The surface that this nanobody covers on its target, a SnoaL-like domain-containing protein from Xanthobacteraceae, is built from helical segments and an adjoining loop. It offers mostly small and aliphatic side chains, interspersed with polar residues and exposed backbone.

Target sequence: MDNATIISQLYESFARGDVTAVLERLDPAVEWFEAEGYPAVGGRHVGHAGVVEALSRVAADWDQLALIPDRFVAQDNCVIVLGVVSGSYRASRKSFRSRFAHEWLLRNGLVTLWRAHLDTALVREATTG

Starting nanobody: QVQLVETGGGLVQAGGSLRLSCAASGNGFVLYVMGWYRQAPGKQRELVAAITYDGDAKYADSVQGRFTISRDNAKNAVYLQMNSLTPEDTAVYFCNAAVGSRFTGSSSTQYWGQGTQVTVSS

Co-folded model of the target and the binder:
């Protein structure tokens, strides 16, 4: 299974909330980089525990998260994914919608790094109210 | 989102044992800190035990050594083994799932079951 197919299946797993399937594709020492300006979770998280903690914080703060990939660019051990992310902040009831870019690095079919880029100004504005 | 259903409550004599089960429906179970709370008539709901996805457990002082919380991430289930029960353990027991915190008591998004009655007779 090539790297682009692996990553495409990860987005399908995210869409159905299948975190166990996601973790199975992550190297035990995976580096997980939330966009630096993302409230509460911005920055580096390491390993399955780090990923679970970051995803748990996001699930606590945000409702109706949708992550819709629309382009995959694969080269060597890297897959770049472009798409749209949206969500509603539970406390304010405000929503955001931003294009994203995700960098995925793989080794032997396991993700060793994920890094997110998006418009964190739009995200932060949704938390105000 | 998660729905929680408790089973295993009932009537038991003092000194007896019960095992409560909580089935979680929906995906994302591994993200939750799972817990059991109880509420006796006229009292506030109190934490009994909580367990992280990787098995780190915390207990109320009143149940330490008598109750054991465990979870099965493959079955989306959490359990409470209750031994050496006394009438003071009589309460409605609620399953709880929380995100955004490693242990309960923080302002996190929480989901609750409907509860199961445990009655300990003398």
């Amino acid at each position: 299974m090539d790297n682009a197919t692996i990553i495409s299946q990860l987005y399908e797993s995210f869409a159905r909330g299948d975190v166990t399937a996601v973790l199975e594709r992550l190297d035990p020492a995976v580096e997980w980089f939330e966009a630096e300006g993302y409230p509460a979770v911005g920055g580096r998280h390491v390993g399955h525990a780090g990923v679970v903690e970051a995803l748990s914080r996001v699930a606590a703060d945000w409702d109706q998260l949708a992550l819709i990939p629309d382009r995959f660019v694969a080269q060597d051990n890297c897959v770049i994914v472009l798409g749209v992310v949206s969500g509603s902040y539970r406390a304010s009831r405000k929503s955001f919608r931003s294009r994203f870019a995700h960098e995925w690095l793989l080794r032997n079919g396991l993700v060793t790094l994920w890094r997110a880029h998006l418009d964190t100004a739009l995200v932060r504005e949704a938390t105000t109210g | 989102q998660v729905q929680l259903v408790e089973t295993g409550g009932g009537l038991v004599q003092a000194g007896g044992s019960l095992r409560l089960s909580c089935a979680a429906s929906g995906n994302g179970f591994v993200l939750y800190v799972m817990g059991w709370y109880r509420q006796a008539p006229g009292k506030q709901r109190e934490l009994v035990a909580a367990i992280t996805y990787d098995g780190d457990a915390k207990y109320a002082d009143s149940v330490q050594g008598r109750f054991t919380i465990s979870r099965d991430n493959a079955k989306n289930a959490v359990y409470l083994q209750m031994n050496s029960l006394t009438p003071e353990d009589t309460a409605v027991y609620f399953c709880n799932a929380a995100v955004g915190s490693r242990f309960t008591g923080s302002s996190s998004t929480q989901y609750w079951g409907q509860g199961t009655q445990v009655t300990v007779s003398s």

Residues are numbered sequentially along each chain, without an antibody scheme. All structures and effects described here come from computation, and none from experiment. Each design is made from and compared with the reference, the best design so far, which is initially the starting nanobody.

The first design is G28W/Y53A. In CDR1, G28 shares a backbone hydrogen bond with target G17, while in CDR2, Y53 lies against target A49 and V52 and hydrogen-bonds to the A49 backbone. If the binder takes on both mutations, its engagement with the target is predicted to be severely impaired. No reliable pose emerges. Losing the tyrosine's contacts or accommodating tryptophan could each be responsible.

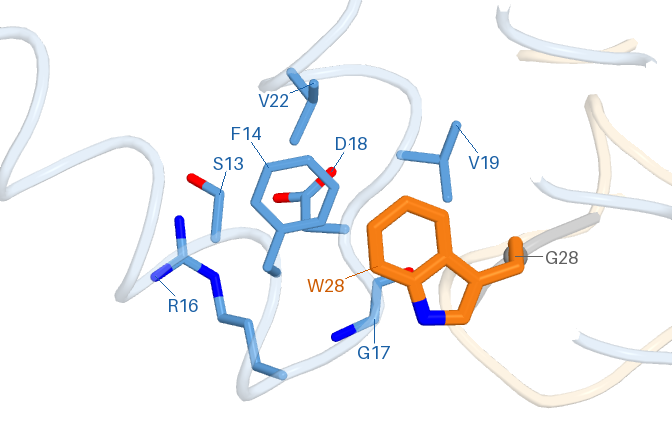
G28W is laid onto the reference pose near target G17 and V19, with the old side chain gray, the new one orange and target residues blue. Throughout, dashed lines are the polar contacts of just the one model drawn; the text counts only contacts that most of the models share.

L31M/Y53I alters the same tyrosine together with L31 of CDR1, which nestles among target V19, V52, L55 and S56 and hydrogen-bonds to S56 through its backbone. This variant is modelled as a far worse binder than the reference, with no dependable placement. Both new side chains are hydrophobic, suggesting that hydrophobicity alone is insufficient at one or both positions.

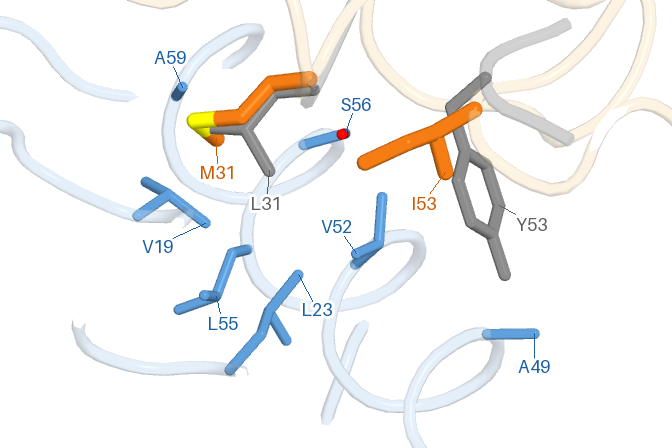
L31M/Y53I is shown with target V19, L23, A49, V52 and L55.

G100D places aspartate in CDR3, where the glycine backbone hydrogen-bonds to target S56. Carrying it, the binder is expected to attach far less firmly. Its position becomes uncertain, plausibly because a backbone so close to the target helix leaves little room for a side chain, particularly a charged one.

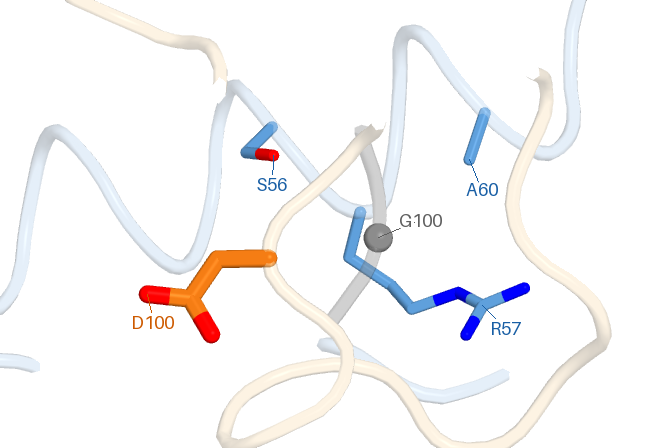
G100D is overlaid on the reference pose beside target S56, R57 and A60.

L31V shortens the leucine that reaches target V19, V52, L55 and S56. Relative to the reference, it makes the nanobody a much poorer predicted binder. No convincing complex forms in the model. Valine, which branches closer to the backbone, probably cannot span this hydrophobic patch.

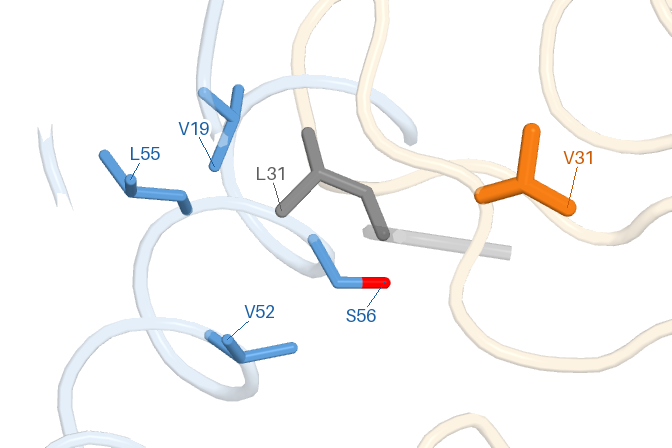
L31V is superimposed on the reference pose among target V19, V52, L55 and S56.

G100N/T109V changes two hydrogen-bonding residues of CDR3: G100 pairs with target S56, and T109 with the backbone of target A60. With these mutations, predicted engagement is greatly weakened, and the pose is unresolved. Asparagine may crowd position 100 even without a charge, and valine lacks threonine's hydroxyl, but their effects cannot be separated.

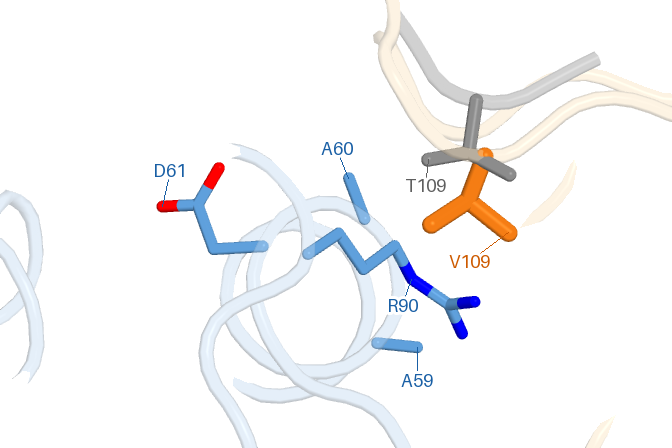
T109V is placed on the reference pose near target A59, A60, D61 and R90.

G28H/L31F introduces rings at the glycine bonded to target G17 and the leucine facing target V19, V52 and L55. The computed result is a far worse binder than the reference. With no trustworthy pose, a poor fit of phenylalanine in the leucine's space is only a possibility, and histidine may also contribute.

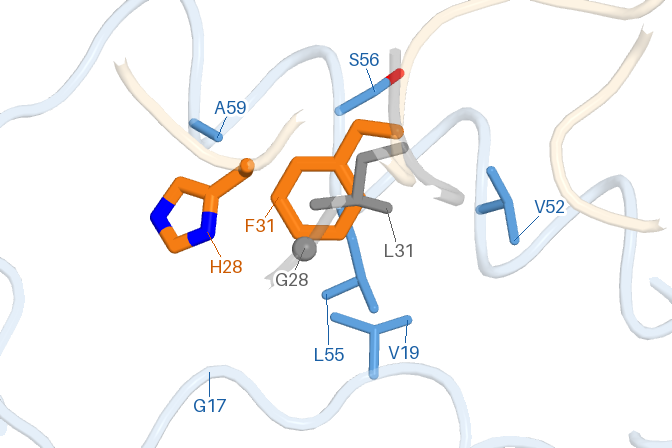
G28H/L31F appears with target G17, V19, V52, L55 and S56.

L31Y replaces only the leucine lodged among target V19, V52, L55 and S56. Bearing tyrosine, the binder is predicted to hold far less firmly, and it finds no settled orientation. Since smaller valine also fails alone, the patch appears to select for leucine's size and shape.

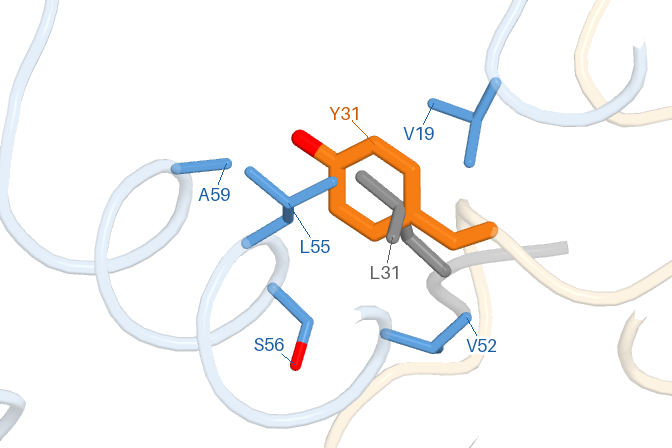
L31Y is drawn with target V19, V52, L55, S56 and A59.

N27K/G28F changes neighbours in CDR1. N27 hydrogen-bonds to the backbone of target R16 and touches target G17, the backbone partner of G28. Compared with the reference, the pair yields a better predicted binder, which becomes the new reference.

K27 now bonds to the backbone of target A15 and rests on R16 and G17, while F28 covers target G17, V19 and A59. The pose shifts: binder Y53 reaches target L23, binder V99 trades target A60 for R57, and binder S101 bonds to the target A49 backbone. The hydrogen bonds of binder L31 and T109 are lost. Added nonpolar burial by phenylalanine is a plausible benefit, although neither mutation is tested alone.

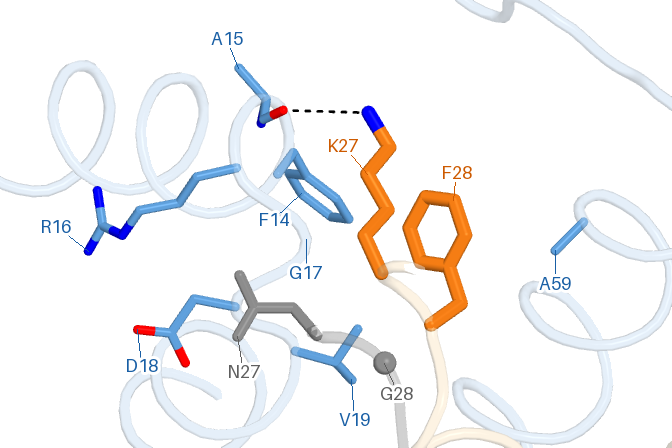
N27K/G28F is shown with target A15, R16, G17, V19 and A59.

K27S trims the lysine that contacts target A15, R16 and G17. If the binder adopts it, engagement is expected to be roughly preserved, and the reference keeps K27. Serine bonds to the target R16 backbone and touches G17, as asparagine does in the starting design. Binder F28 and L31 gain backbone hydrogen bonds, while binder S101 loses a bond to target E53. Lysine's length and charge thus seem dispensable.

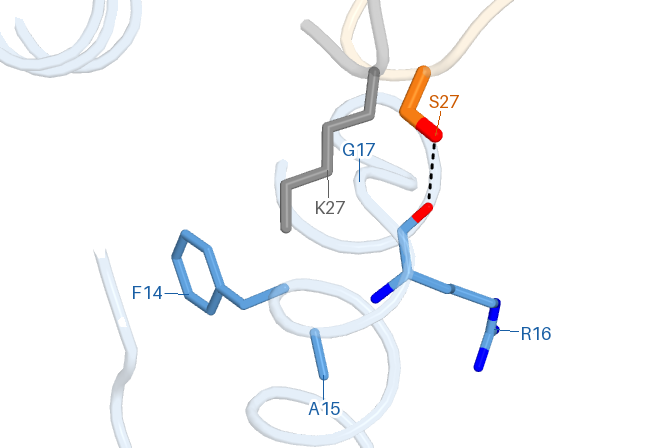
K27S is seen beside target F14, A15, R16 and G17.

K27W/L31M exchanges that same lysine, beside target A15 to G17, and the leucine on target V19, V52, L55 and S56. The variant is predicted to be a far worse binder than the reference, and its contacts cannot be assigned reliably. The sensitivity of position 31 makes methionine a suspect without clearing tryptophan.

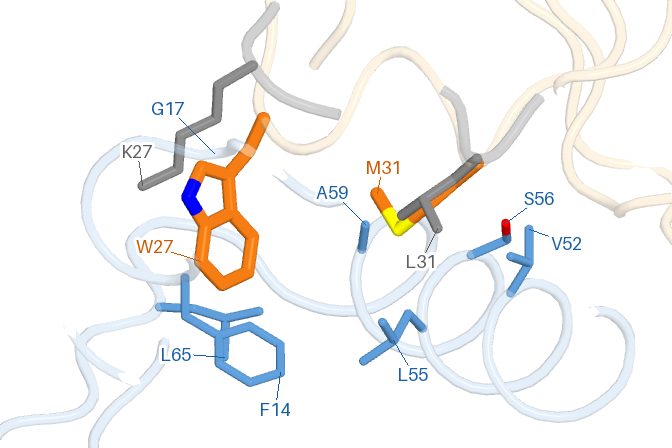
K27W/L31M is displayed with target F14, G17, V52, L55 and S56.

K27R/G100D retains a positive charge next to target A15 and R16 and replaces the glycine bonded to target S56. Carrying both mutations, the binder attaches much less firmly in the prediction, with no well-defined pose. G100D is damaging alone and could account for this, so little can be inferred about arginine.

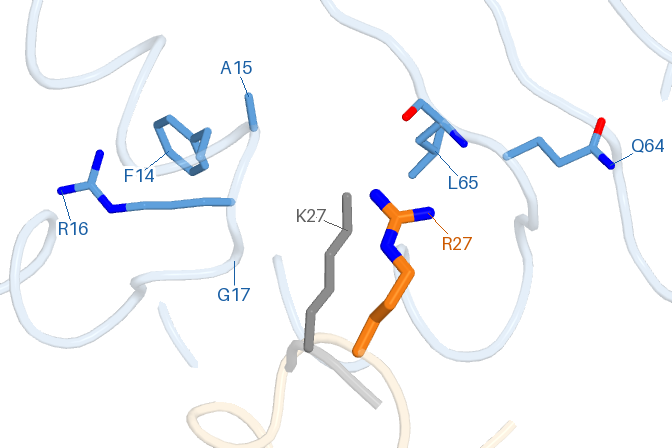
K27R is laid over the reference pose near target A15, R16 and G17.

F28L/R102Q replaces the ring covering target G17, V19 and A59, along with a CDR3 arginine that only grazes target A49. Relative to the reference, the design is a roughly equivalent predicted binder, and it is not carried forward. L28 brushes the ring's former partners, Q102 lightly meets target A49 and E53, and binder Y53 loses contact with target H48. An aromatic ring at 28 appears not to be essential, at least alongside Q102.

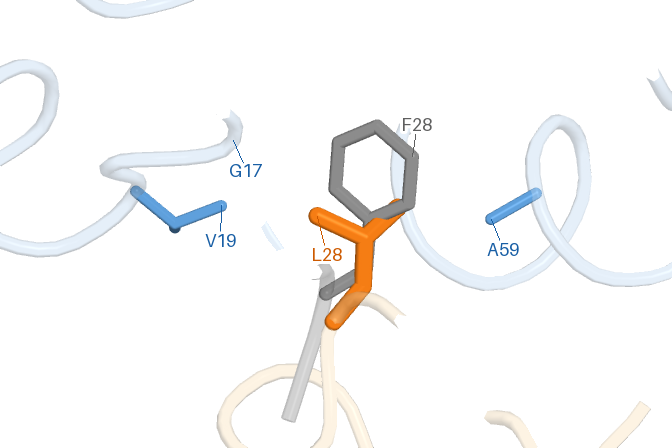
F28L is pictured with target G17, V19 and A59.

V33I/D54N alters one residue in CDR1 and one in CDR2, neither in sustained contact with the target. With this pair, engagement is predicted to be enhanced, and the design becomes the reference. The new residues also make no lasting contact, although binder T109 gains a hydrogen bond to target R57. The contacts do not readily explain the gain, which might arise indirectly from loop packing or the removal of a negative charge.

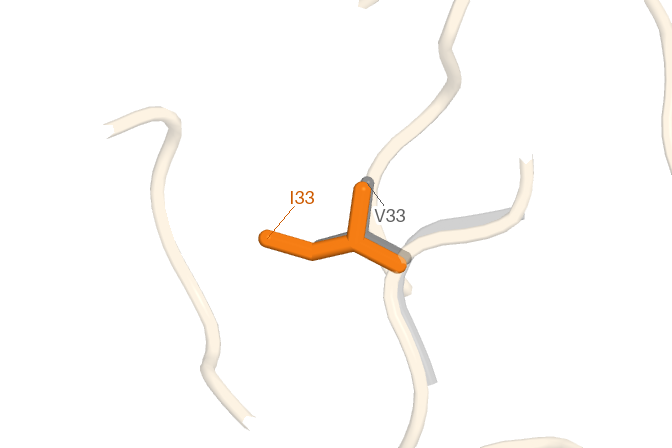
V33I is shown with no target residue near enough to draw.

S101N enlarges a CDR3 serine that lies against target A49, V52 and E53 and hydrogen-bonds to both E53 and the A49 backbone. This variant is computed to be a worse binder than the reference, so serine stays. Asparagine still touches A49 and V52 but makes none of those bonds, and binder F28 leaves target A59. A salt bridge gained between binder R102 and target E53 apparently does not compensate for the small hydroxyl's fit.

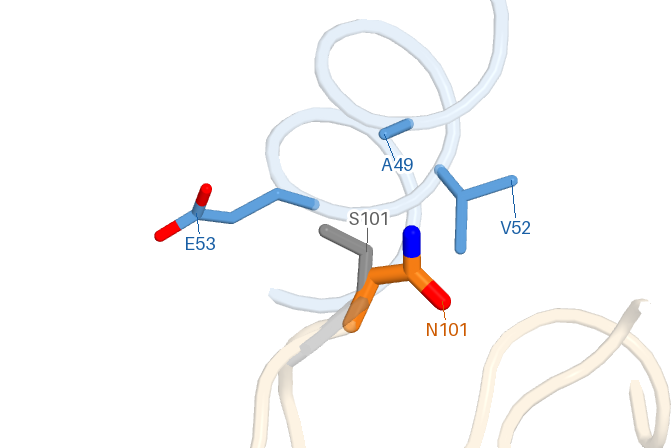
S101N appears beside target A49, V52 and E53.

V99L lengthens the CDR3 valine that rests on target S56 and R57. Carrying it, the binder is expected to attach more firmly, and this design becomes the reference. The pose shifts, with L99 settling on target A59 and A60. Binder F28 exchanges target A59 for F14 and forms a backbone bond with G17, and binder L31 recovers its bond to target S56, although binder S101 releases target A49. The longer side chain probably reaches the two alanines in a way that also seats CDR1 better.

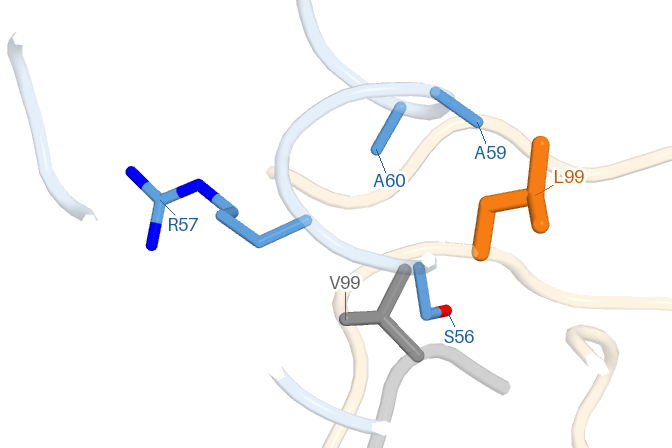
V99L is drawn against target S56, R57, A59 and A60.

V30I/L99Y enlarges the CDR1 valine touching target V19 and the leucine on target A59 and A60. Against the reference, these mutations make a poorer predicted binder and are not retained. I30 adds target T20, Y99 adds target S56, and binder S101 gains contacts with target V52 and E53, but binder L31 and G100 lose their backbone hydrogen bonds to S56. Extra bulk at either position may lift the loops off the helix.

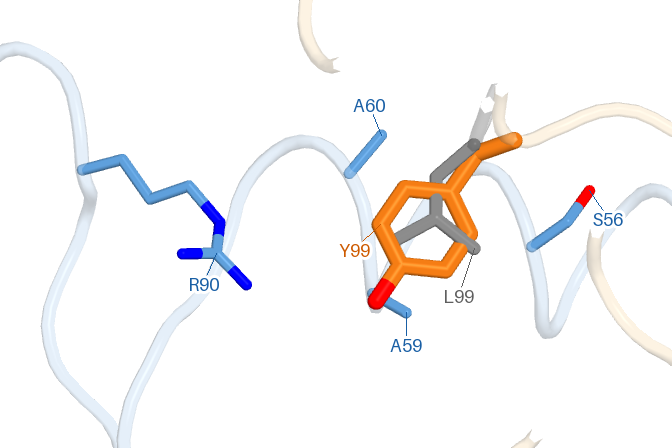
L99Y is shown with target S56, A59, A60 and R90.

The best design overall is therefore N27K/G28F/V33I/D54N/V99L, which has a confidently modelled interface and is predicted to bind far better than the starting nanobody.

Final sequence: QVQLVETGGGLVQAGGSLRLSCAASGKFFVLYIMGWYRQAPGKQRELVAAITYNGDAKYADSVQGRFTISRDNAKNAVYLQMNSLTPEDTAVYFCNAALGSRFTGSSSTQYWGQGTQVTVSS

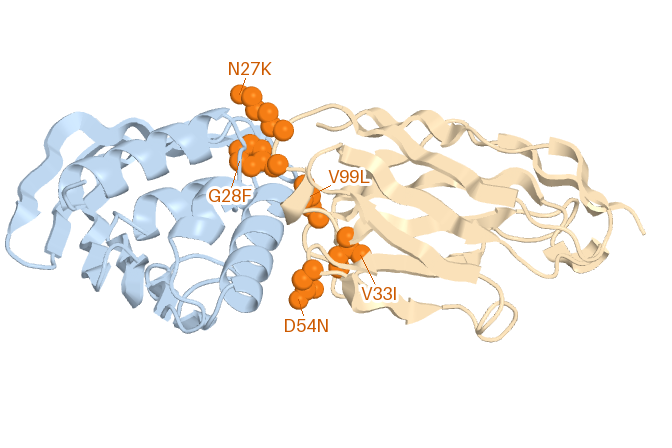
The whole final complex has the target in pale blue and the binder in pale orange, with side chains that differ from the start as orange spheres.

The predictions favor a binder that combines well-fitted hydrophobic side chains with close backbone hydrogen bonding. At its centre are leucine at 31, on target V19, V52 and L55, and glycine at 100, both bonded to target S56. Leucine at 99 suits target A59 and A60 better than valine does. Position 28 accommodates phenylalanine or leucine near target G17 and V19, and position 27 accepts lysine or serine, each bonding to the target backbone. Binder Y53, on target L23, A49 and V52, is best retained, though it is never changed alone, and binder I33 and N54 are supported only as a pair.

The predictions disfavor shortening binder L31 or making it aromatic, adding a side chain such as aspartate at 100, replacing S101 with asparagine, and enlarging 30 and 99 together beyond valine and leucine. On this surface, additional side-chain contact seems a poor trade when it disturbs the fit around the target's helices.